The binder covers a largely helical surface of a carrier domain-containing protein from Bacillota, where a hydrophobic patch lies between an acidic cluster and two basic side chains. The binder is a nanobody (VHH), numbered sequentially along its chain.

Target: MTEQEFIEKMQEEVLDTDSEIVLDMALTDVEEWDSLSFVSFIAMAKESGFTNVNREAVNKAVTIKDLYELVK

Starting design: QVQLVESGGGLVQPGGSLRLSCAASGFTISSYNMIWVRQAPGKGPEWIAYIESSGDILRDDSTKGRFTISRDNAKNTLYLQMTSLKPEDTALYYCARFFGKRSWYSYRGPGTQVTVSS

Structure prediction before any mutation:
Amino acid sequence: MTEQEFIEKMQEEVLDTDSEIVLDMALTDVEEWDSLSFVSFIAMAKESGFTNVNREAVNKAVTIKDLYELVK
Amino acid sequence: QVQLVESGGGLVQPGGSLRLSCAASGFTISSYNMIWVRQAPGKGPEWIAYIESSGDILRDDSTKGRFTISRDNAKNTLYLQMTSLKPEDTALYYCARFFGKRSWYSYRGPGTQVTVSS
């Protein structure tokens, strides 16, 4: 998916936030990144056709960009 | 009218077991992704188990396989079987239709309280 599509899905589906999200943000600095965000990301990735995205792949992510690399 | 009603909670001693039920009405449970989420006082929501409409299941590793999600499509009911309960499992347990984090606020039941204490 495009970077713009990814950011919109992150805001709407994964984080449920109106805050600006940029790729360089560390996940630890994103207040909305929580247990529900974690499962929401995996569900969104699978729905978008990225069936290899699992718990292990997401656990390795440190930044928003690391998540984007799983679904681009 | 979409409704979800959780039941089966209560007071249980450590090491005990409970089965939570989530009766759905106004929609067909097998057509949606469903989730169990718990929330202890003063803490954020924590996903426990997730089942897709296809039947694929994803579990939170923190429960170490002690909790099992299932559904009975004929009864339009979602279940959470909990075993080896610990005091840290004390929380309000919710079921919800799940299509992203935002749905958590709109498509959940009122919850059922599980209290694990000696």

The patch includes target Leu36, Val39, Ile42 and Ala43; the acidic cluster includes Glu13, Asp16 and Asp34; and the basic residues are Lys46 and Arg55. All structures and effects on binding described here come from computation, not experiment. Each mutant is made from and compared with the incumbent, the best design so far.

## Mutant 1: F98T

Binder Phe98, in CDR3, rests against target Val39 and Ser40. Threonine here is predicted to be strongly deleterious. No reliable pose emerges, but a small side chain may leave this surface uncovered.

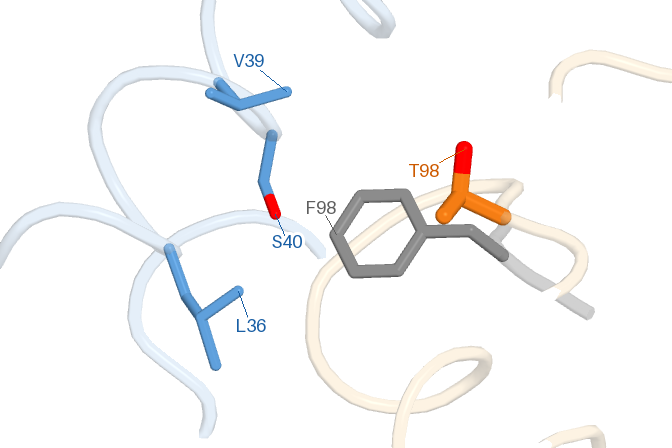
F98T near target Leu36, Val39 and Ser40, with the old side chain gray, the new one orange and target residues blue. In every panel, a dashed line is a polar contact in that particular model; the text goes by what most predictions agree on, which may be fewer bonds.

## Mutant 2: K101Y/R102N

In CDR3, binder Lys101 forms a salt bridge with target Asp34, hydrogen-bonds to Glu13, Glu32, Ser37 and Ser40, and touches Val14, Leu15, Asp16 and Leu36. Binder Arg102 pairs with target Asp16. The mutant comes out far behind in the prediction. It cannot be placed confidently, plausibly because two positive charges facing the acidic cluster are gone.

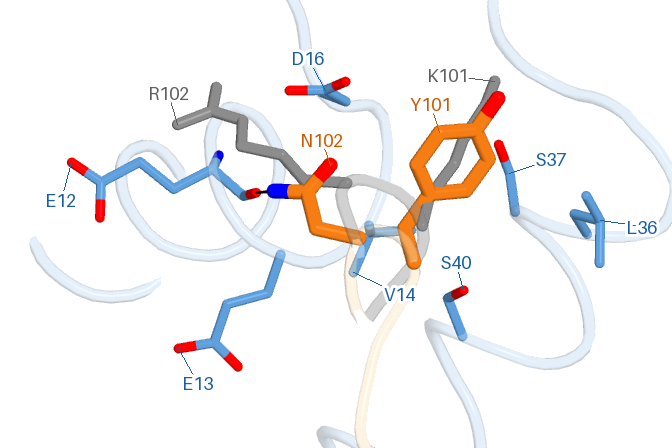
K101Y/R102N near target Glu13, Asp16 and Leu36.

## Mutant 3: K101Y/R102K

Tyrosine again replaces the lysine paired with target Asp34, while lysine replaces the arginine at target Asp16. This combination is predicted to be harmful, and its pose is uncertain. The penalty is smaller than with K101Y/R102N, suggesting that positive charge at binder position 102 has value.

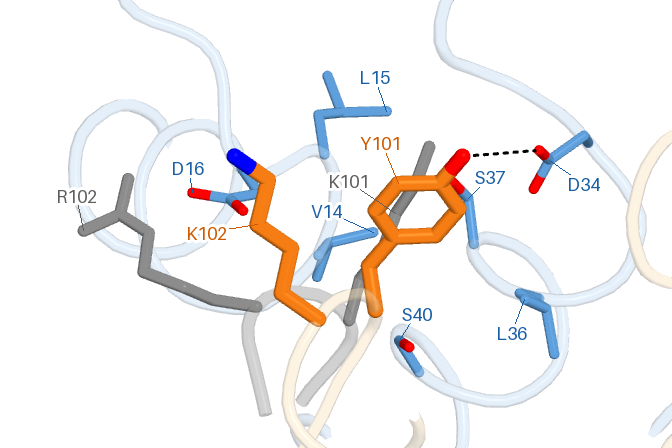
K101Y/R102K near target Asp16, Asp34 and Leu36.

## Mutant 4: Y50R

Binder Tyr50, in CDR2, lies on target Val39 and Ala43. The change is predicted to be deleterious. Arginine only grazes target Ala43 and Glu47, and binder Lys101 loses contact with target Glu13, Val14 and Leu15. An aromatic ring probably suits this nonpolar spot better than a flexible, charged chain.

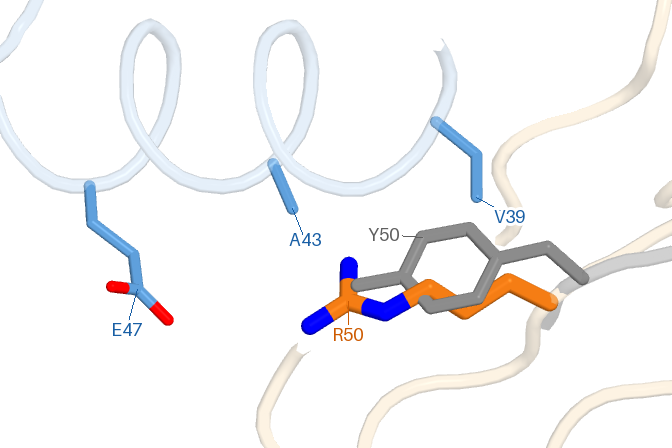
Y50R near target Val39, Ala43 and Glu47.

## Mutant 5: K101L

Here binder Lys101, the partner of target Asp34 and Ser37, changes alone. Leucine comes out behind in the prediction, with no dependable pose. Nonpolar bulk apparently cannot stand in for the charged amino group.

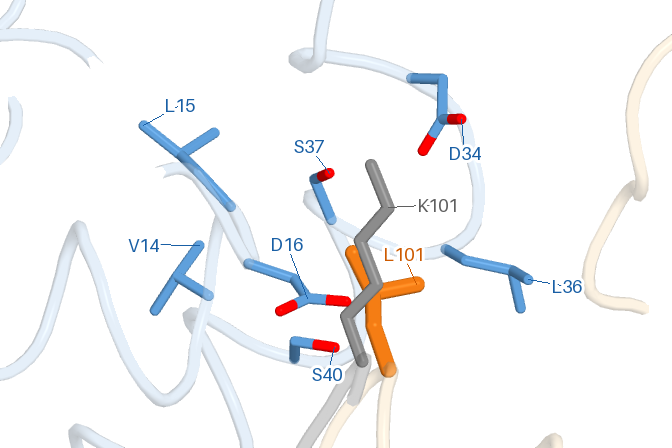
K101L near target Asp34, Leu36 and Ser37.

## Mutant 6: K101E/W104Y

The charge facing target Asp34 is reversed, and binder Trp104, which contacts target Leu36 from CDR3, becomes tyrosine. Together the changes are predicted to be harmful. Both new residues touch target Leu36, but binder Glu101 sits near target Asp34, making repulsion a likely contributor.

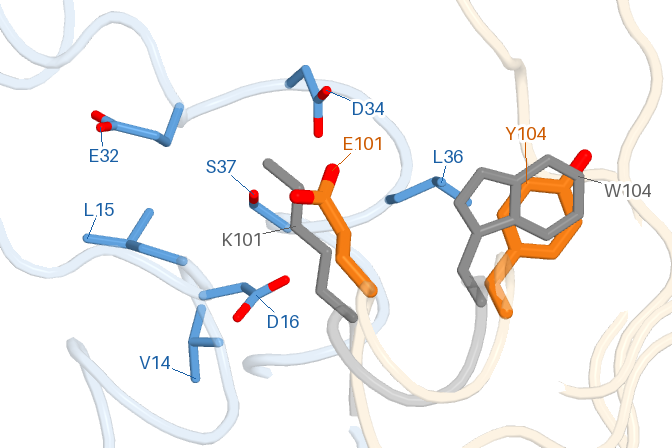
K101E/W104Y near target Glu32, Asp34 and Leu36.

## Mutant 7: G100N/K101I

Binder Gly100, in CDR3, only brushes target Glu13 and Ser40, while its neighbor Lys101 reaches target Asp34. The prediction puts this mutant behind. Binder Asn100 contacts target Glu13, and binder Ile101 retains the main-chain hydrogen bonds but loses those of the lysine side chain, along with the salt bridge. Those losses may outweigh the gains, which include a bond from binder Arg102 to the target Glu12 backbone.

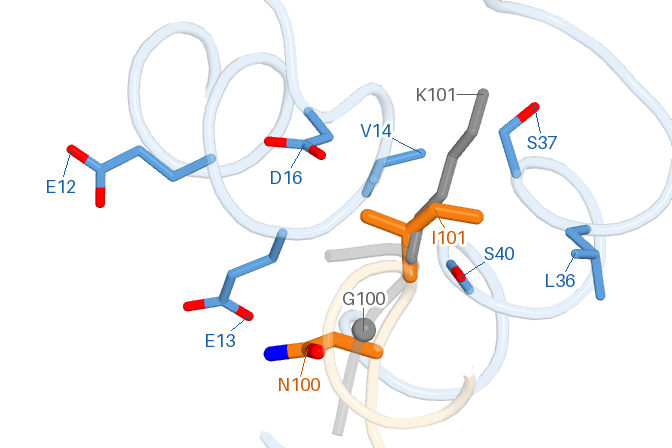
G100N/K101I near target Glu12, Glu13 and Ser40.

## Mutant 8: K101N/R102N

Asparagines replace the binder residues that pair with target Asp34 and Asp16. The result is predicted to be deleterious. Binder Asn101 and Asn102 hydrogen-bond to the target backbone at Val14 and Glu12, respectively, but neutral bonds seem a poor substitute for two salt bridges.

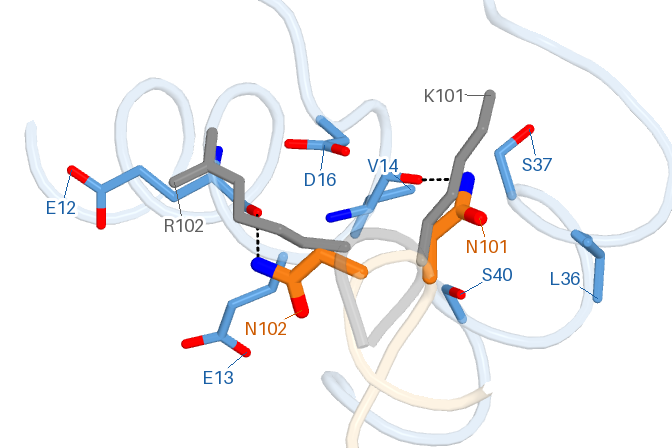
K101N/R102N near target Glu12, Val14 and Asp16.

## Mutant 9: F98I

Isoleucine replaces the binder ring that covers target Val39 and Ser40. This is predicted to be harmful. Binder Ile98 scarcely reaches target Ser40, although binder Asn33 and Ile35 gain contacts with target Glu47 and Val39, respectively. Hydrophobicity alone appears insufficient here.

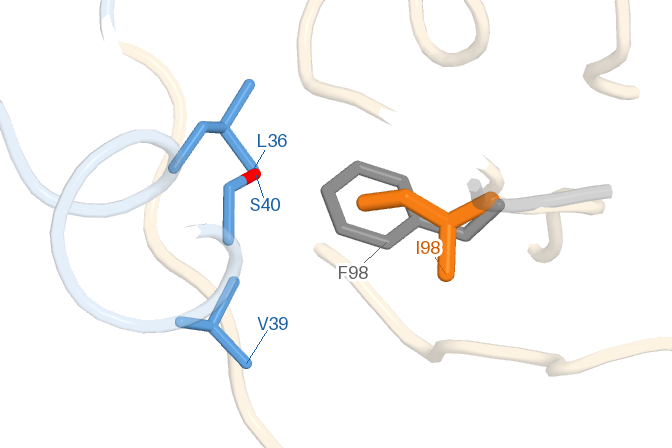
F98I near target Leu36, Val39 and Ser40.

## Mutant 10: E52W/G100L

Binder Glu52, in CDR2, forms a salt bridge with target Lys46, and binder Gly100 makes only glancing contact with target Glu13 and Ser40. The mutant comes out ahead in the prediction and replaces the starting design as incumbent. Binder Trp52 lies against target Ala43 and Lys46, and binder Leu100 against target Glu13. Added packing probably outweighs the lost salt bridge, though neither change can be credited alone.

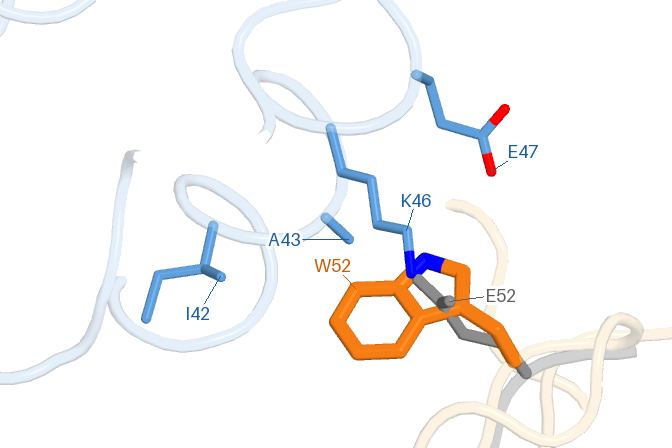
E52W near target Ile42, Ala43, Lys46 and Glu47.

## Mutant 11: I35V/K101T

Binder Ile35, in CDR1, lightly touches target Val39, while binder Lys101 still engages target Asp34 and its surroundings. Shortening both is predicted to be very harmful. No trustworthy pose results; given K101L, loss of the lysine is the likelier cause.

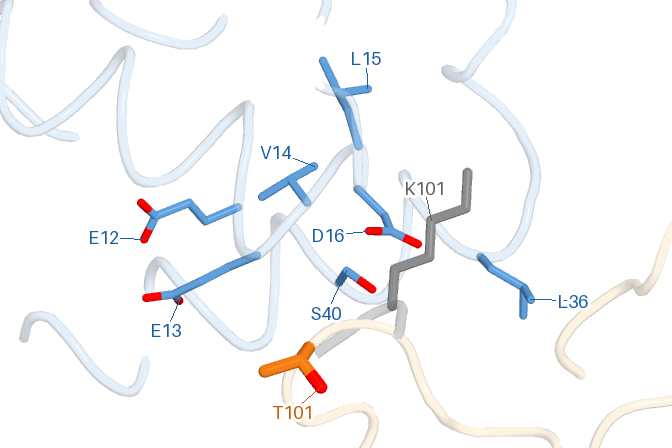
K101T, laid onto the earlier design's pose, near target Glu13, Asp16 and Leu36.

## Mutant 12: N33Y/R59I

Binder Asn33, in CDR1, skims target Glu47, and binder Arg59, in CDR2, has no consistent target contact. The pair of changes is predicted to be deleterious. Binder Tyr33 hydrogen-bonds to target Glu47, and the binder Ile59 backbone to target Arg55. However, binder Lys64 approaches the like-charged target Arg55, and binder Arg102 loses packing against target Asp16, which may offset those gains.

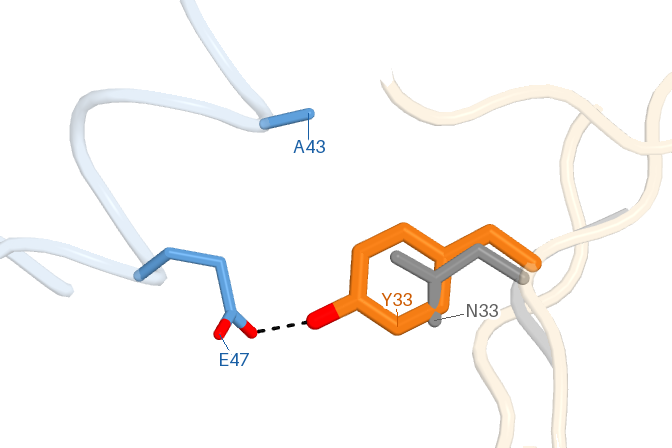
N33Y near target Ala43 and Glu47.

## Mutant 13: R59W/W104I

Binder Arg59, lacking a steady partner, changes along with Trp104, which leans on target Leu36. In the prediction, this mutant falls behind. Binder Trp59 hardly meets target Arg55, and binder Ile104 still touches target Leu36. Binder Phe98 loses contact with target Val39, so poorer coverage of the hydrophobic patch is a possible cause.

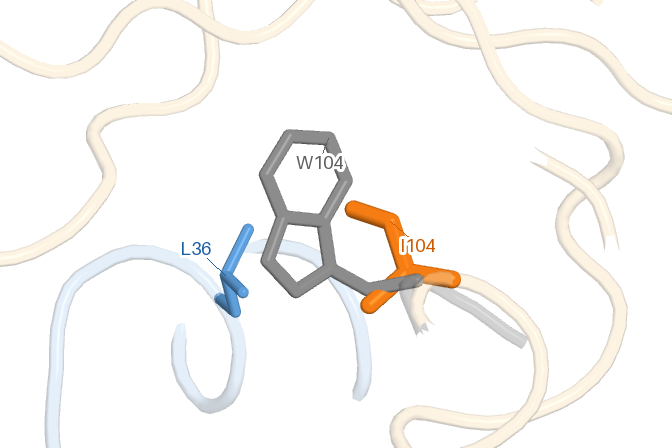
W104I near target Leu36.

## Mutant 14: F98H

In the incumbent, binder Phe98 contacts target Leu36, Val39 and Ser40. Histidine is predicted to be beneficial and is carried forward. It both touches and hydrogen-bonds to target Ser40, although the other two contacts disappear, as does that of binder Tyr50 with target Ala43. A flat ring with a polar nitrogen plausibly suits the serine hydroxyl.

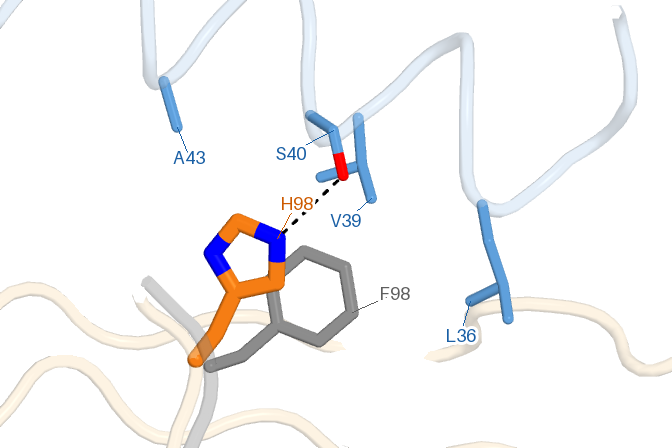
F98H near target Leu36, Val39, Ser40 and Ala43.

## Mutant 15: H98Q

Glutamine replaces the binder histidine bonded to target Ser40. The prediction leaves this mutant far behind. Binder Gln98 makes only faint contact with the serine, and the salt bridge to target Arg55 shifts from binder Asp60 to Asp61. With threonine and isoleucine also disfavored, position 98 seems to need a ring, not merely polarity.

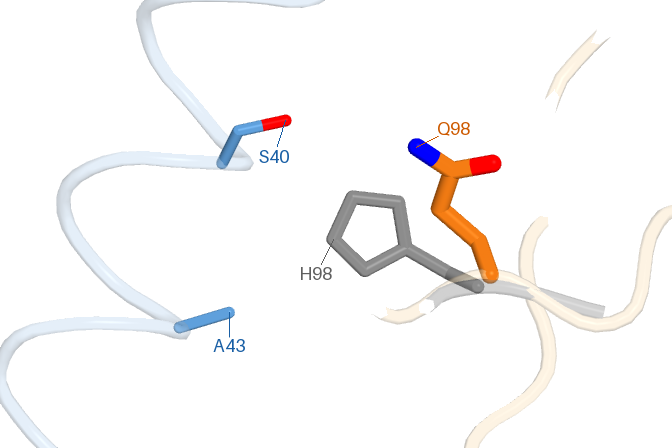
H98Q near target Ser40 and Ala43.

## Mutant 16: W52E/L100G

Binder Trp52, on target Ala43 and Lys46, and binder Leu100, on target Glu13, revert to their starting identities. The reversal is predicted to be harmful. The salt bridge to target Lys46 returns, but binder Gly100 offers little contact. The larger pair thus appears useful alongside binder His98 too, with their separate contributions unresolved.

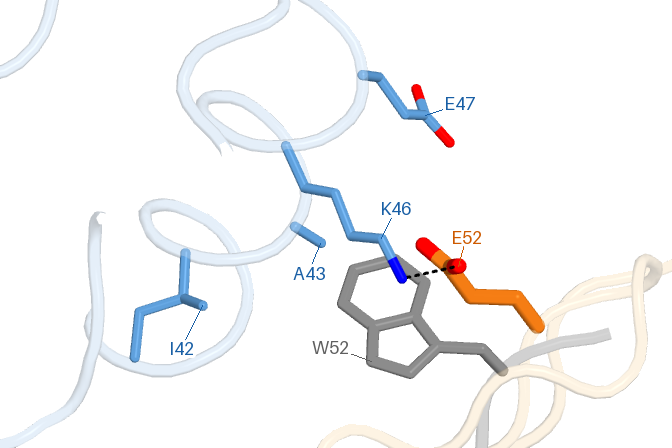
W52E near target Ile42, Ala43, Lys46 and Glu47.

## Final design

The best design carries E52W/F98H/G100L. It comes out far ahead of the start in the prediction, with moderate confidence in its modelled interface.

Sequence: QVQLVESGGGLVQPGGSLRLSCAASGFTISSYNMIWVRQAPGKGPEWIAYIWSSGDILRDDSTKGRFTISRDNAKNTLYLQMTSLKPEDTALYYCARHFLKRSWYSYRGPGTQVTVSS

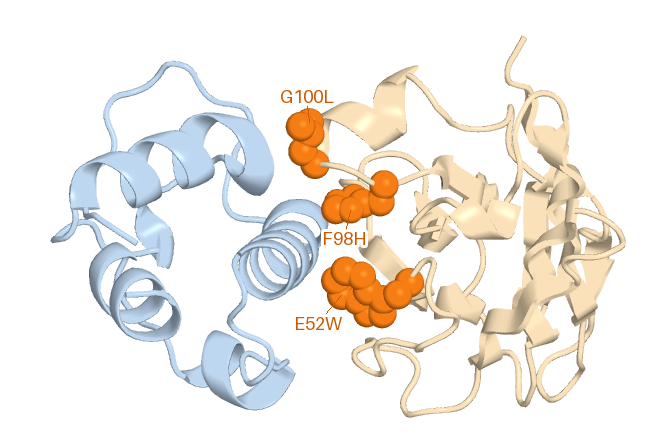
The final complex, with the target pale blue, the binder pale orange and side chains that differ from the start as orange spheres.

Against this target, the predictions favor positive charge facing the acidic cluster: binder Lys101 at target Asp34, and binder Arg102 by target Glu12 and Asp16. They favor a ring at binder position 98, preferably histidine bonded to target Ser40, and tyrosine over arginine at position 50, above target Val39. Bulky binder Trp52 and Leu100 are favored as a pair.

In the model, binder Val37, Pro45, Trp47, Leu58 and Trp104 also cover the hydrophobic patch, and binder Asp60 pairs with target Arg55, though none is tested alone. The predictions argue against replacing binder Lys101, removing the ring at position 98, or bringing like charges near target Asp34 and possibly Arg55.